# Swapping Side Chains in a Minibinder Against ATPase P

The target was ATPase P from Desulfonauticus.

Target sequence: MLVLDIPGREKLVLEHLITDYNGTIALDGKVIPGVIDLFKILSKDLKIHIITADTHNNVSSQFKGLDFTIHIIDKKNQDLEKLKYIEKIGREKCVCFGNGANDCLMLEKSALGIAVLQKEGLCSSLLFTSKIVVSNILDGLELLLNPLRLVATLRI

Starting binder: SIAKVRRILATLESFLRDARRAIRRLEAGGARSAADRQALRDERRHERGILRAIREVERRLRRLAQ

Here is the predicted structure of the unmutated complex.
């Protein structure tokens, strides 16, 4: 687990990292270089979950042989399906990454929602529903490895 | 609140400066390989996305000021 003691907020005890695939950790269908290496480091303290409506074999093959959970959801009502997943796990234990409109509920209701303004863009509503905004996924993942940087980013 | 929206805007402006710095570096390097040309296209796409986000946040600020 990852324990974050952030001034002005309740202490966070995180056990799960939940992320969308397309537009969050992948660019043009391919996992962004460096993501898997950071996942391996983070997986010492967090269970890694990749949520996608994409049933394309390419998603699974990029994580073959790695101890990461790939959770496939229905294309309909993706926002509710993502929320349902983190509620099942315990949303207070989840740090969540996303970039799209269907990530708004998940990011808002999680313990720590991180919106990613990647090259594929960001749904602007996430700017107002997340706790943190980063300009790329690697910076977002590295925040979890550096509590001082995380404290400087979070505001109440 | 207005203060929160202004902090988001400041963050996006910082992202814009970083993206523009990356673009200048790639342009100065000449963008000679296919990989370099793709990186430059990606950074320009990123800059456009940041600018769109800035415009949306500025619209939100104007609404809150009314």
């Amino acid at each position: 687990m990852l324990v974050l003691d952030i001034p002005g907020r309740e202490k966070l005890v995180l056990e799960h990292l939940i992320t969308d695939y397309n537009g969050t950790i992948a660019l043009d269908g391919k996992v962004i270089p460096g993501v898997i290496d950071l996942f391996k480091i983070l997986s010492k303290d967090l269970k890694i979950h990749i949520i996608t409506a994409d049933t394309h074999n390419n998603v699974s093959s990029q994580f073959k042989g790695l101890d990461f959970t790939i959770h496939i959801i229905d294309k309909k009502n993706q926002d509710l399906e993502k929320l349902k997943y983190i509620e099942k796990i315990g949303r207070e234990k989840c740090v969540c990454f996303g970039n799209g409109a269907n990530d708004c509920l998940m990011l808002e209701k999680s313990a720590l929602g991180i919106a990613v303004l990647q090259k594929e863009g960001l749904c602007s509503s996430l700017l107002f529903t997340s706790k943190i905004v980063v300009s790329n996924i690697l910076d977002g993942l590295e925040l979890l490895l550096n509590p001082l940087r995380l404290v400087a980013t979070l505001r109440i | 609140s207005i203060a929160k929206v202004r902090r988001i805007l400041a963050t996006l402006e910082s992202f814009l400066r970083d993206a523009r710095r990356a673009i200048r570096r790639l342009e100065a390097g000449g963008a000679r390989s296919a990989a370099d040309r793709q990186a430059l296209r990606d950074e320009r796409r990123h800059e456009r996305g940041i600018l769109r986000a800035i415009r949306e946040v500025e619209r939100r600020l104007r609404r809150l000021a009314q």

Every structure and every verdict on binding here came from computation, not from experiment.

## Step 1: F15->E and R60->M

Swapping F15->E and R60->M put the binder far behind the starting baseline in the prediction. Its F15, on helix 1, had rested against target V133, V134 and S135, and its R60, on helix 2, against target F128. The variant could not be placed reliably. A charge beside the valines was plausibly costly, but neither swap was tested alone.

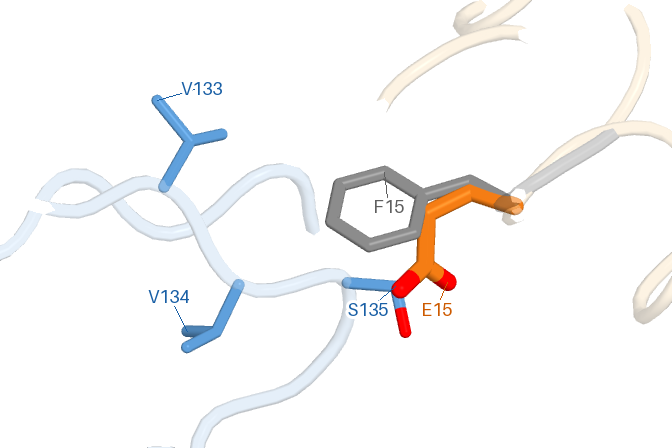
F15->E overlaid on the earlier pose, with the old side chain gray, the new one orange, and target V133, V134 and S135 blue. Here and below, any dashes link polar atoms that lie close in one sampled model; the text follows the consensus of the predictions, so the two can differ.

## Step 2: I50->G

I50->G came out far behind in the prediction. The isoleucine, on helix 2, had packed against target L117, and without it no dependable binding mode emerged. Glycine probably both removed a hydrophobic contact and loosened the helix.

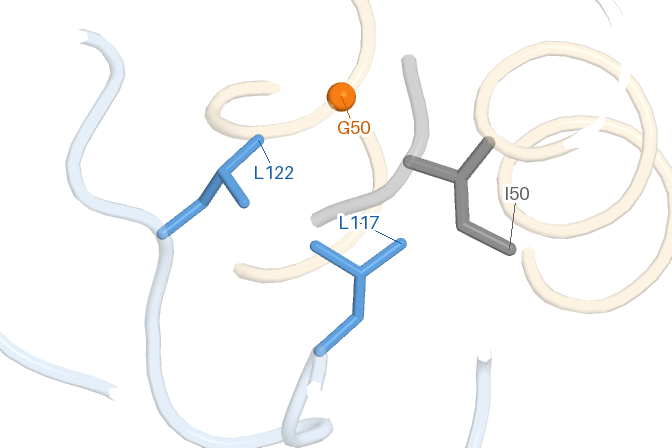
I50->G beside target L117 and L122.

## Step 3: H46->Q and V57->W

With H46->Q and V57->W, both on helix 2, the design fell far behind in the prediction. Binder H46 had hydrogen-bonded to the backbone of target L117 and S135 and leaned on K119, while binder V57 only grazed target L127 and F128. The new pose was uncertain, so either lost hydrogen bonds or tryptophan's bulk could have been responsible.

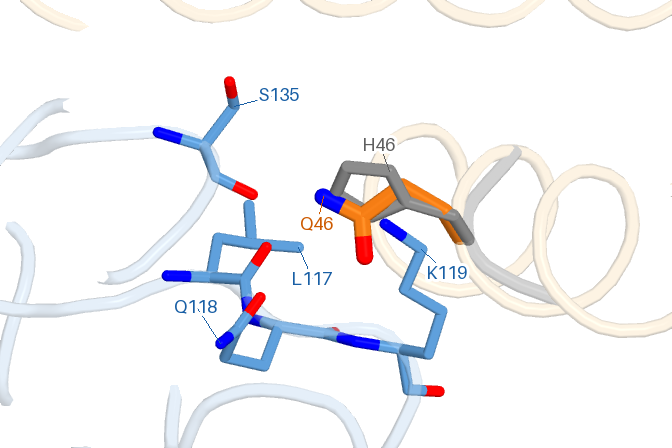
H46->Q overlaid on the earlier pose, with target L117, Q118, K119 and S135.

## Step 4: E43->Y and H46->R

The prediction placed E43->Y with H46->R far behind the baseline. These helix 2 swaps removed a salt bridge to target K119 and put a positive side chain where histidine had touched that lysine. Repulsion was a reasonable guess, with no trustworthy pose to confirm it.

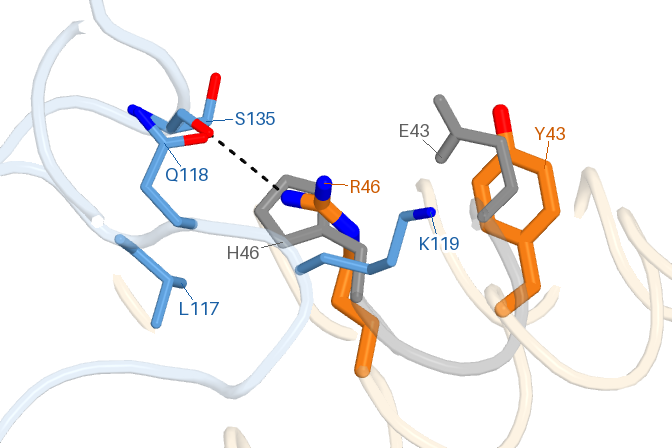
E43->Y and H46->R near target L117, Q118, K119 and S135.

## Step 5: F15->A

On its own, F15->A came out behind in the prediction. The ring had covered target V133, V134 and S135, whereas alanine scarcely reached S135, and binder L12 lost its packing against target L127. New contacts elsewhere, including binder A53 with target L127, apparently could not replace the ring's broad nonpolar surface.

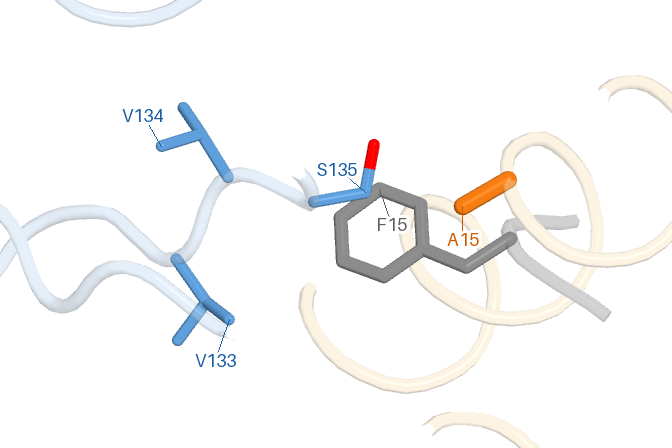
F15->A facing target V133, V134 and S135.

## Step 6: R7->Y and T11->F

Together, R7->Y and T11->F landed far behind in the prediction. On helix 1, R7 had lain against target R155 despite their like charges, and T11 had just brushed target V133. No reliable pose remained. The rings may have crowded the interface, outweighing any relief from repulsion.

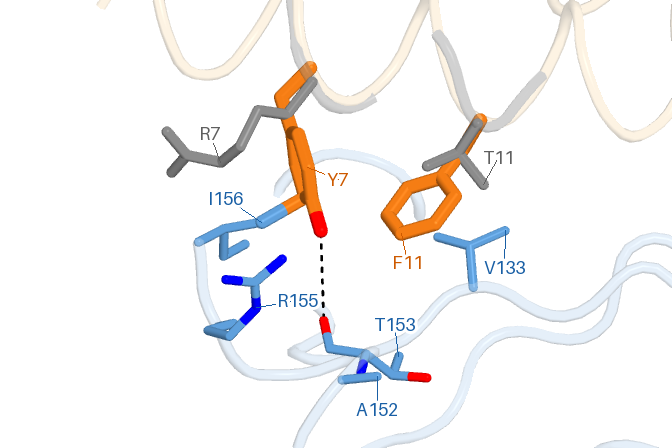
R7->Y and T11->F with target V133, R155 and I156.

## Step 7: F15->I and D42->Q

The pair F15->I and D42->Q also finished far behind in the prediction. Binder D42 had touched target K119, close to the like-charged target D28. The variant had no convincing placement. Branched isoleucine, although hydrophobic, may have covered target V133 and V134 less well than a flat ring, but the swaps' effects could not be separated.

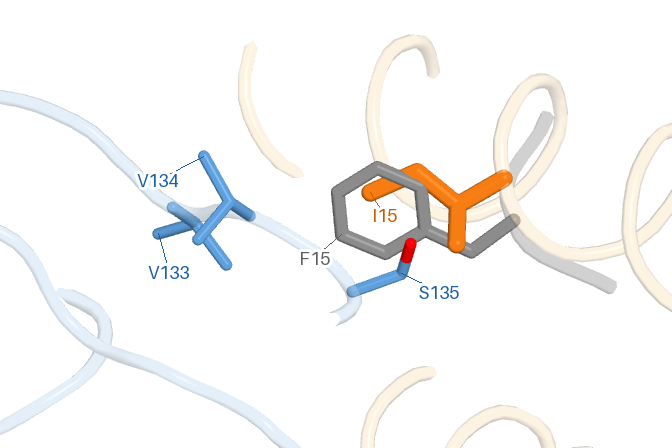
F15->I next to target V133, V134 and S135.

## Step 8: I8->M and I50->T

Combining I8->M with I50->T left the design far behind in the prediction. Binder I8 had nestled against target L127 and F128, and binder I50 against target L117. The pose became unreliable, perhaps because threonine, like glycine earlier, offered L117 too little nonpolar surface. Methionine may have contributed too.

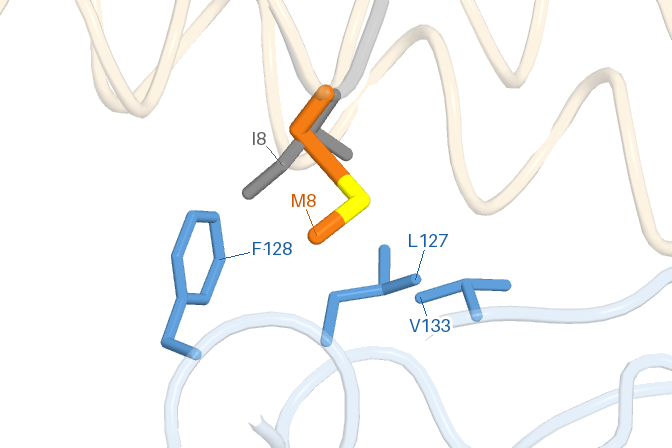
I8->M with target L127, F128 and V133.

## Step 9: V5->T and E56->D

V5->T with E56->D came out ahead in the prediction, and both entered the baseline. On helix 1, T5 kept valine's contact with target F128. On helix 2, D56 still touched target S124 and added a hydrogen bond to it, while binder V57 settled against target F128. The shorter acid may have positioned its carboxylate better, though neither swap was isolated.

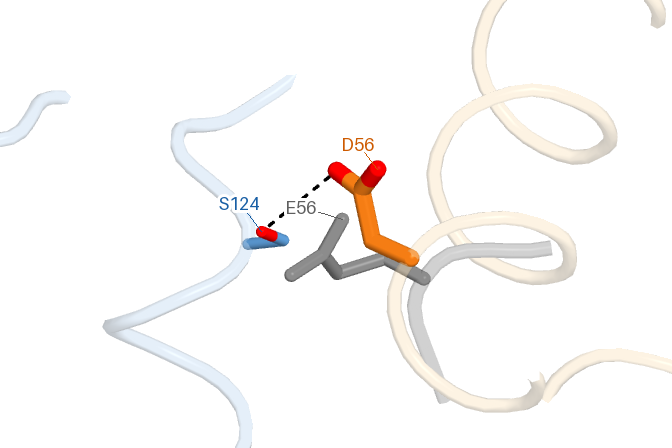
E56->D beside target S124.

## Step 10: D42->E and D56->S

Against this new baseline, D42->E with D56->S fell far behind in the prediction. Binder E42, like the aspartate, touched target K119 and stayed near the negative target D28. Binder S56 lost the hydrogen bond to target S124 and hardly reached it, and binder H46 lost its packing against target Q118. Serine's short reach was a plausible but unproven cause.

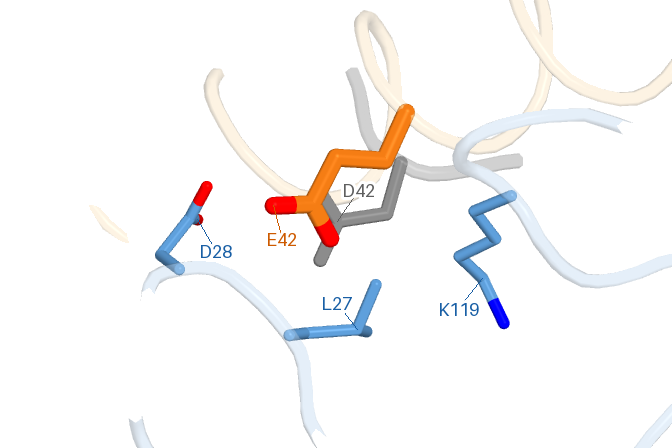
D42->E near target L27, D28 and K119.

## Step 11: I8->Y and E43->Q

The prediction put I8->Y with E43->Q far behind. Tyrosine may have been too large for isoleucine's place beside target L127 and F128, and neutral glutamine could not keep the salt bridge to target K119. Without a dependable pose, neither explanation could be checked.

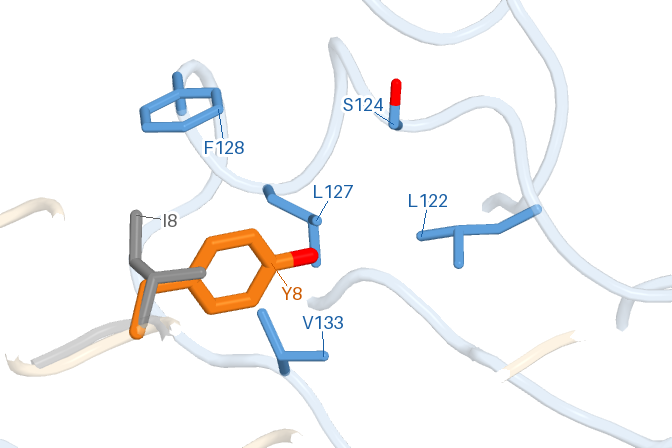
I8->Y overlaid on the earlier pose, among target L122, S124, L127, F128 and V133.

## Step 12: R6->K and A53->V

R6->K and A53->V moved the design ahead in the prediction and were carried forward. Binder position 6 had no lasting target contact with either side chain. On helix 2, A53 had only skimmed target L117 and L127, whereas valine packed against both. Better filling of this hydrophobic space seemed the likelier explanation, although valine was never tested alone.

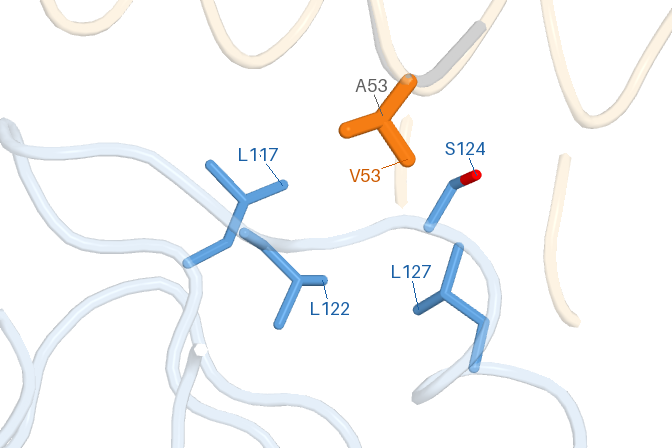
A53->V among target L117, L122, S124 and L127.

## Step 13: L12->Q

The single swap L12->Q came out far behind in the prediction. On helix 1, leucine had packed against target L127, while glutamine made only glancing contact with L117, L127 and V133. Binder R45 also lost its hydrogen bond to the backbone of target K119. A polar amide apparently suited this oily patch poorly.

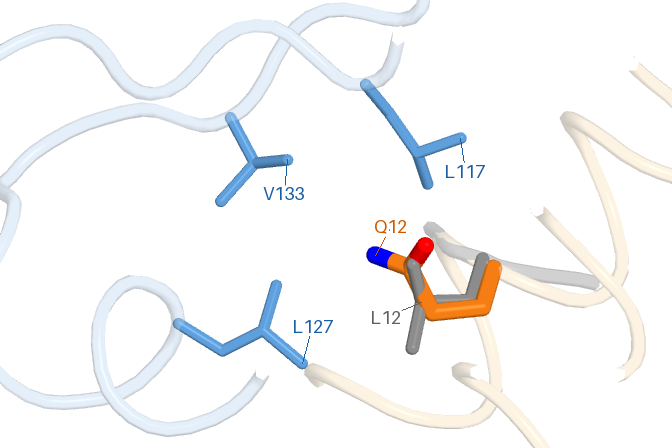
L12->Q facing target L117, L127 and V133.

## Step 14: G49->L

With G49->L, the design dropped far behind in the prediction. The glycine on helix 2 had hardly met target L117, whereas leucine pressed against the target loop at K119, E120 and G121. However, binder E43 lost its salt bridge to K119, and binder H46 its packing against L117. The added bulk seemed to gain contacts by displacing its neighbours.

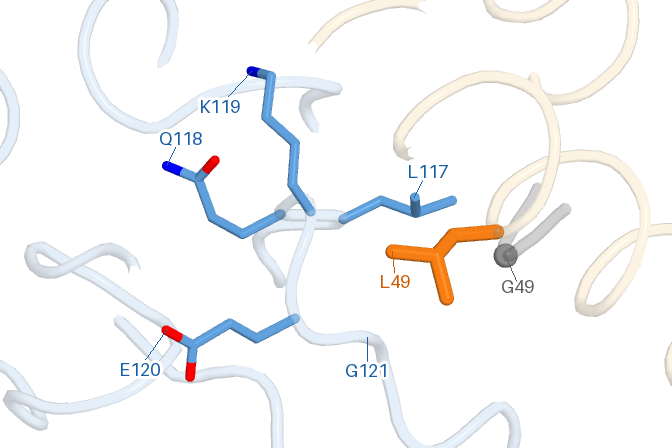
G49->L along target L117 through G121.

## Step 15: I8->D and R60->M

I8->D with R60->M came out about level in the prediction, so the baseline stayed. Binder D8 gave up the packing against target L127 and F128, while binder M60 kept arginine's contact with F128. Binder K4 gained hydrogen bonds to the backbone of target L127 and S130, which may have offset the loss.

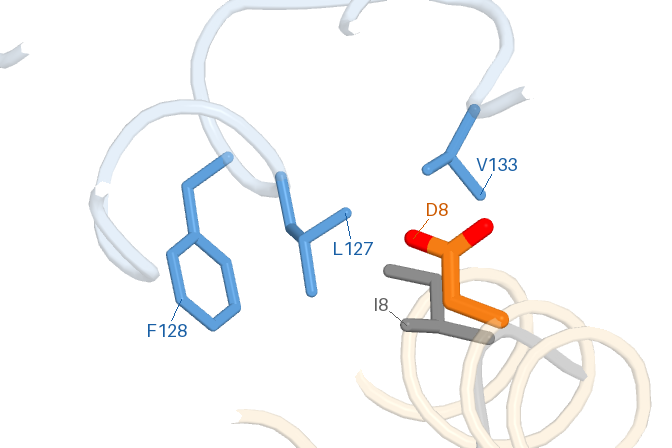
I8->D near target L127, F128 and V133.

## Step 16: G49->A

In the prediction, G49->A came out ahead, and it joined the baseline. Alanine only brushed target L117, Q118, K119 and G121, but binder V53 gained packing against target L122. Binder D42 was no longer close to the like-charged target D28, while binder E43 lost its salt bridge to K119. A methyl group may have steadied the helix without leucine's crowding.

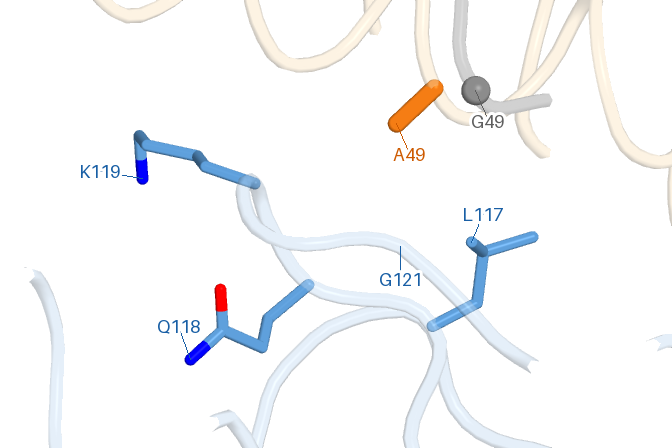
G49->A beside target L117, Q118, K119 and G121.

## Step 17: R60->I

R60->I roughly tied with the baseline in the prediction and was not kept. Isoleucine lay against target F128 as arginine had, suggesting that this contact relied on a carbon chain more than on charge.

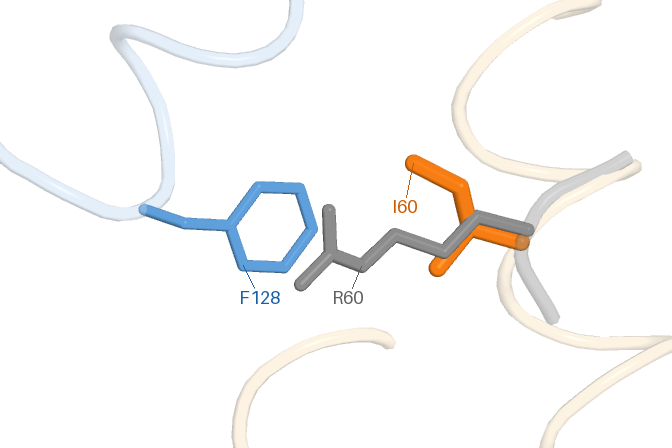
R60->I next to target F128.

## Step 18: K6->R and A49->G

The reversals K6->R and A49->G put the design behind in the prediction. Binder position 6 still had no stable target contact, and binder V53 lost its packing against target L122. Binder E43 and R45 regained their polar bonds to target K119, but binder D42 again approached target D28. This agreed with the gain from alanine alone.

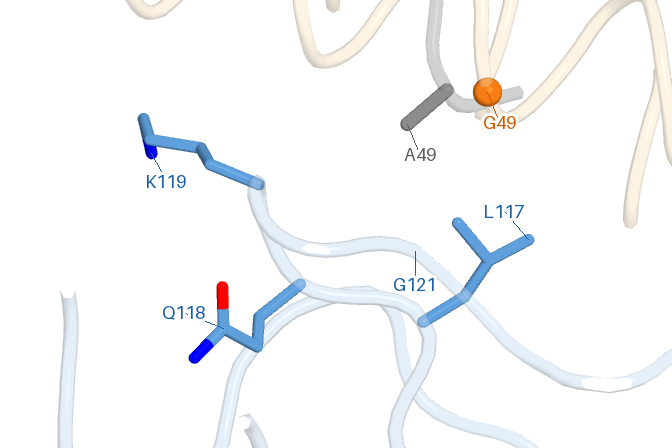
A49->G with target L117, Q118, K119 and G121.

## Step 19: F15->N

F15->N ended far behind in the prediction. Asparagine gave up the ring's packing on target V133 and V134 and only grazed S135. As with alanine, binder L12 lost its hold on target L127, suggesting that the ring also helped seat helix 1.

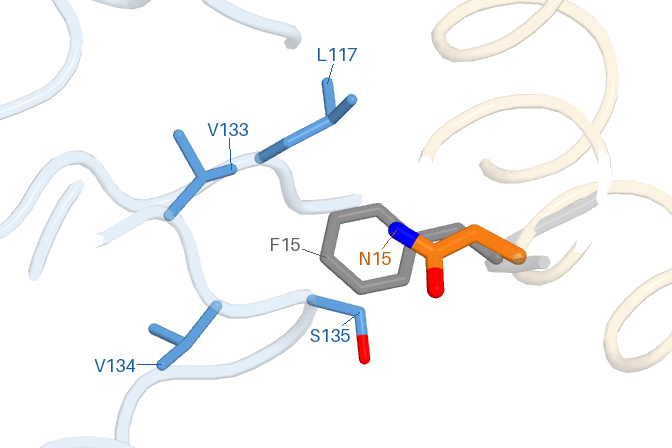
F15->N near target L117, V133, V134 and S135.

## The design with V5->T, R6->K, G49->A, A53->V and E56->D

The best design was the baseline set in step 16. It came out far ahead of the start in the prediction, with a confidently modelled interface.

Final binder: SIAKTKRILATLESFLRDARRAIRRLEAGGARSAADRQALRDERRHERAILRVIRDVERRLRRLAQ

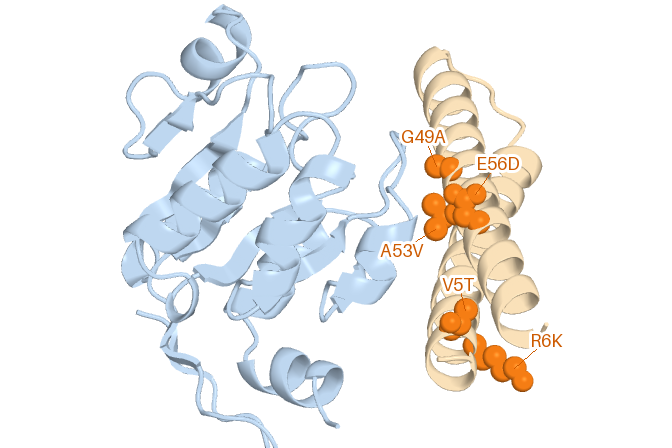
The whole final complex, with the target pale blue, the binder pale orange and the side chains changed from the start as orange spheres.

## What the predictions favored

The predictions favored a closely fitted hydrophobic face: binder F15 on target V133 through S135, binder L12 on target L127, binder I50 on target L117, and probably binder V53 on target L117 and L122. At binder position 49, alanine did better than either glycine or leucine.

Around this face, binder H46 hydrogen-bonded to the target backbone, and binder R45, never swapped, formed a salt bridge with target D28. Aspartate appeared to suit binder position 56 beside target S124, although its hydrogen bond was absent from the final model. Binder T5, I8 and R60 surrounded target F128, with position 60 also accepting isoleucine. The salt bridge from binder E43 was dispensable.

The clearest things to avoid in the predictions were small or polar replacements for binder F15, a polar residue at 12, glycine at 50 and bulk at 49. Replacing H46 or adding aromatic rings at binder positions 7, 8 and 11 also fared badly, but only paired swaps supported those warnings.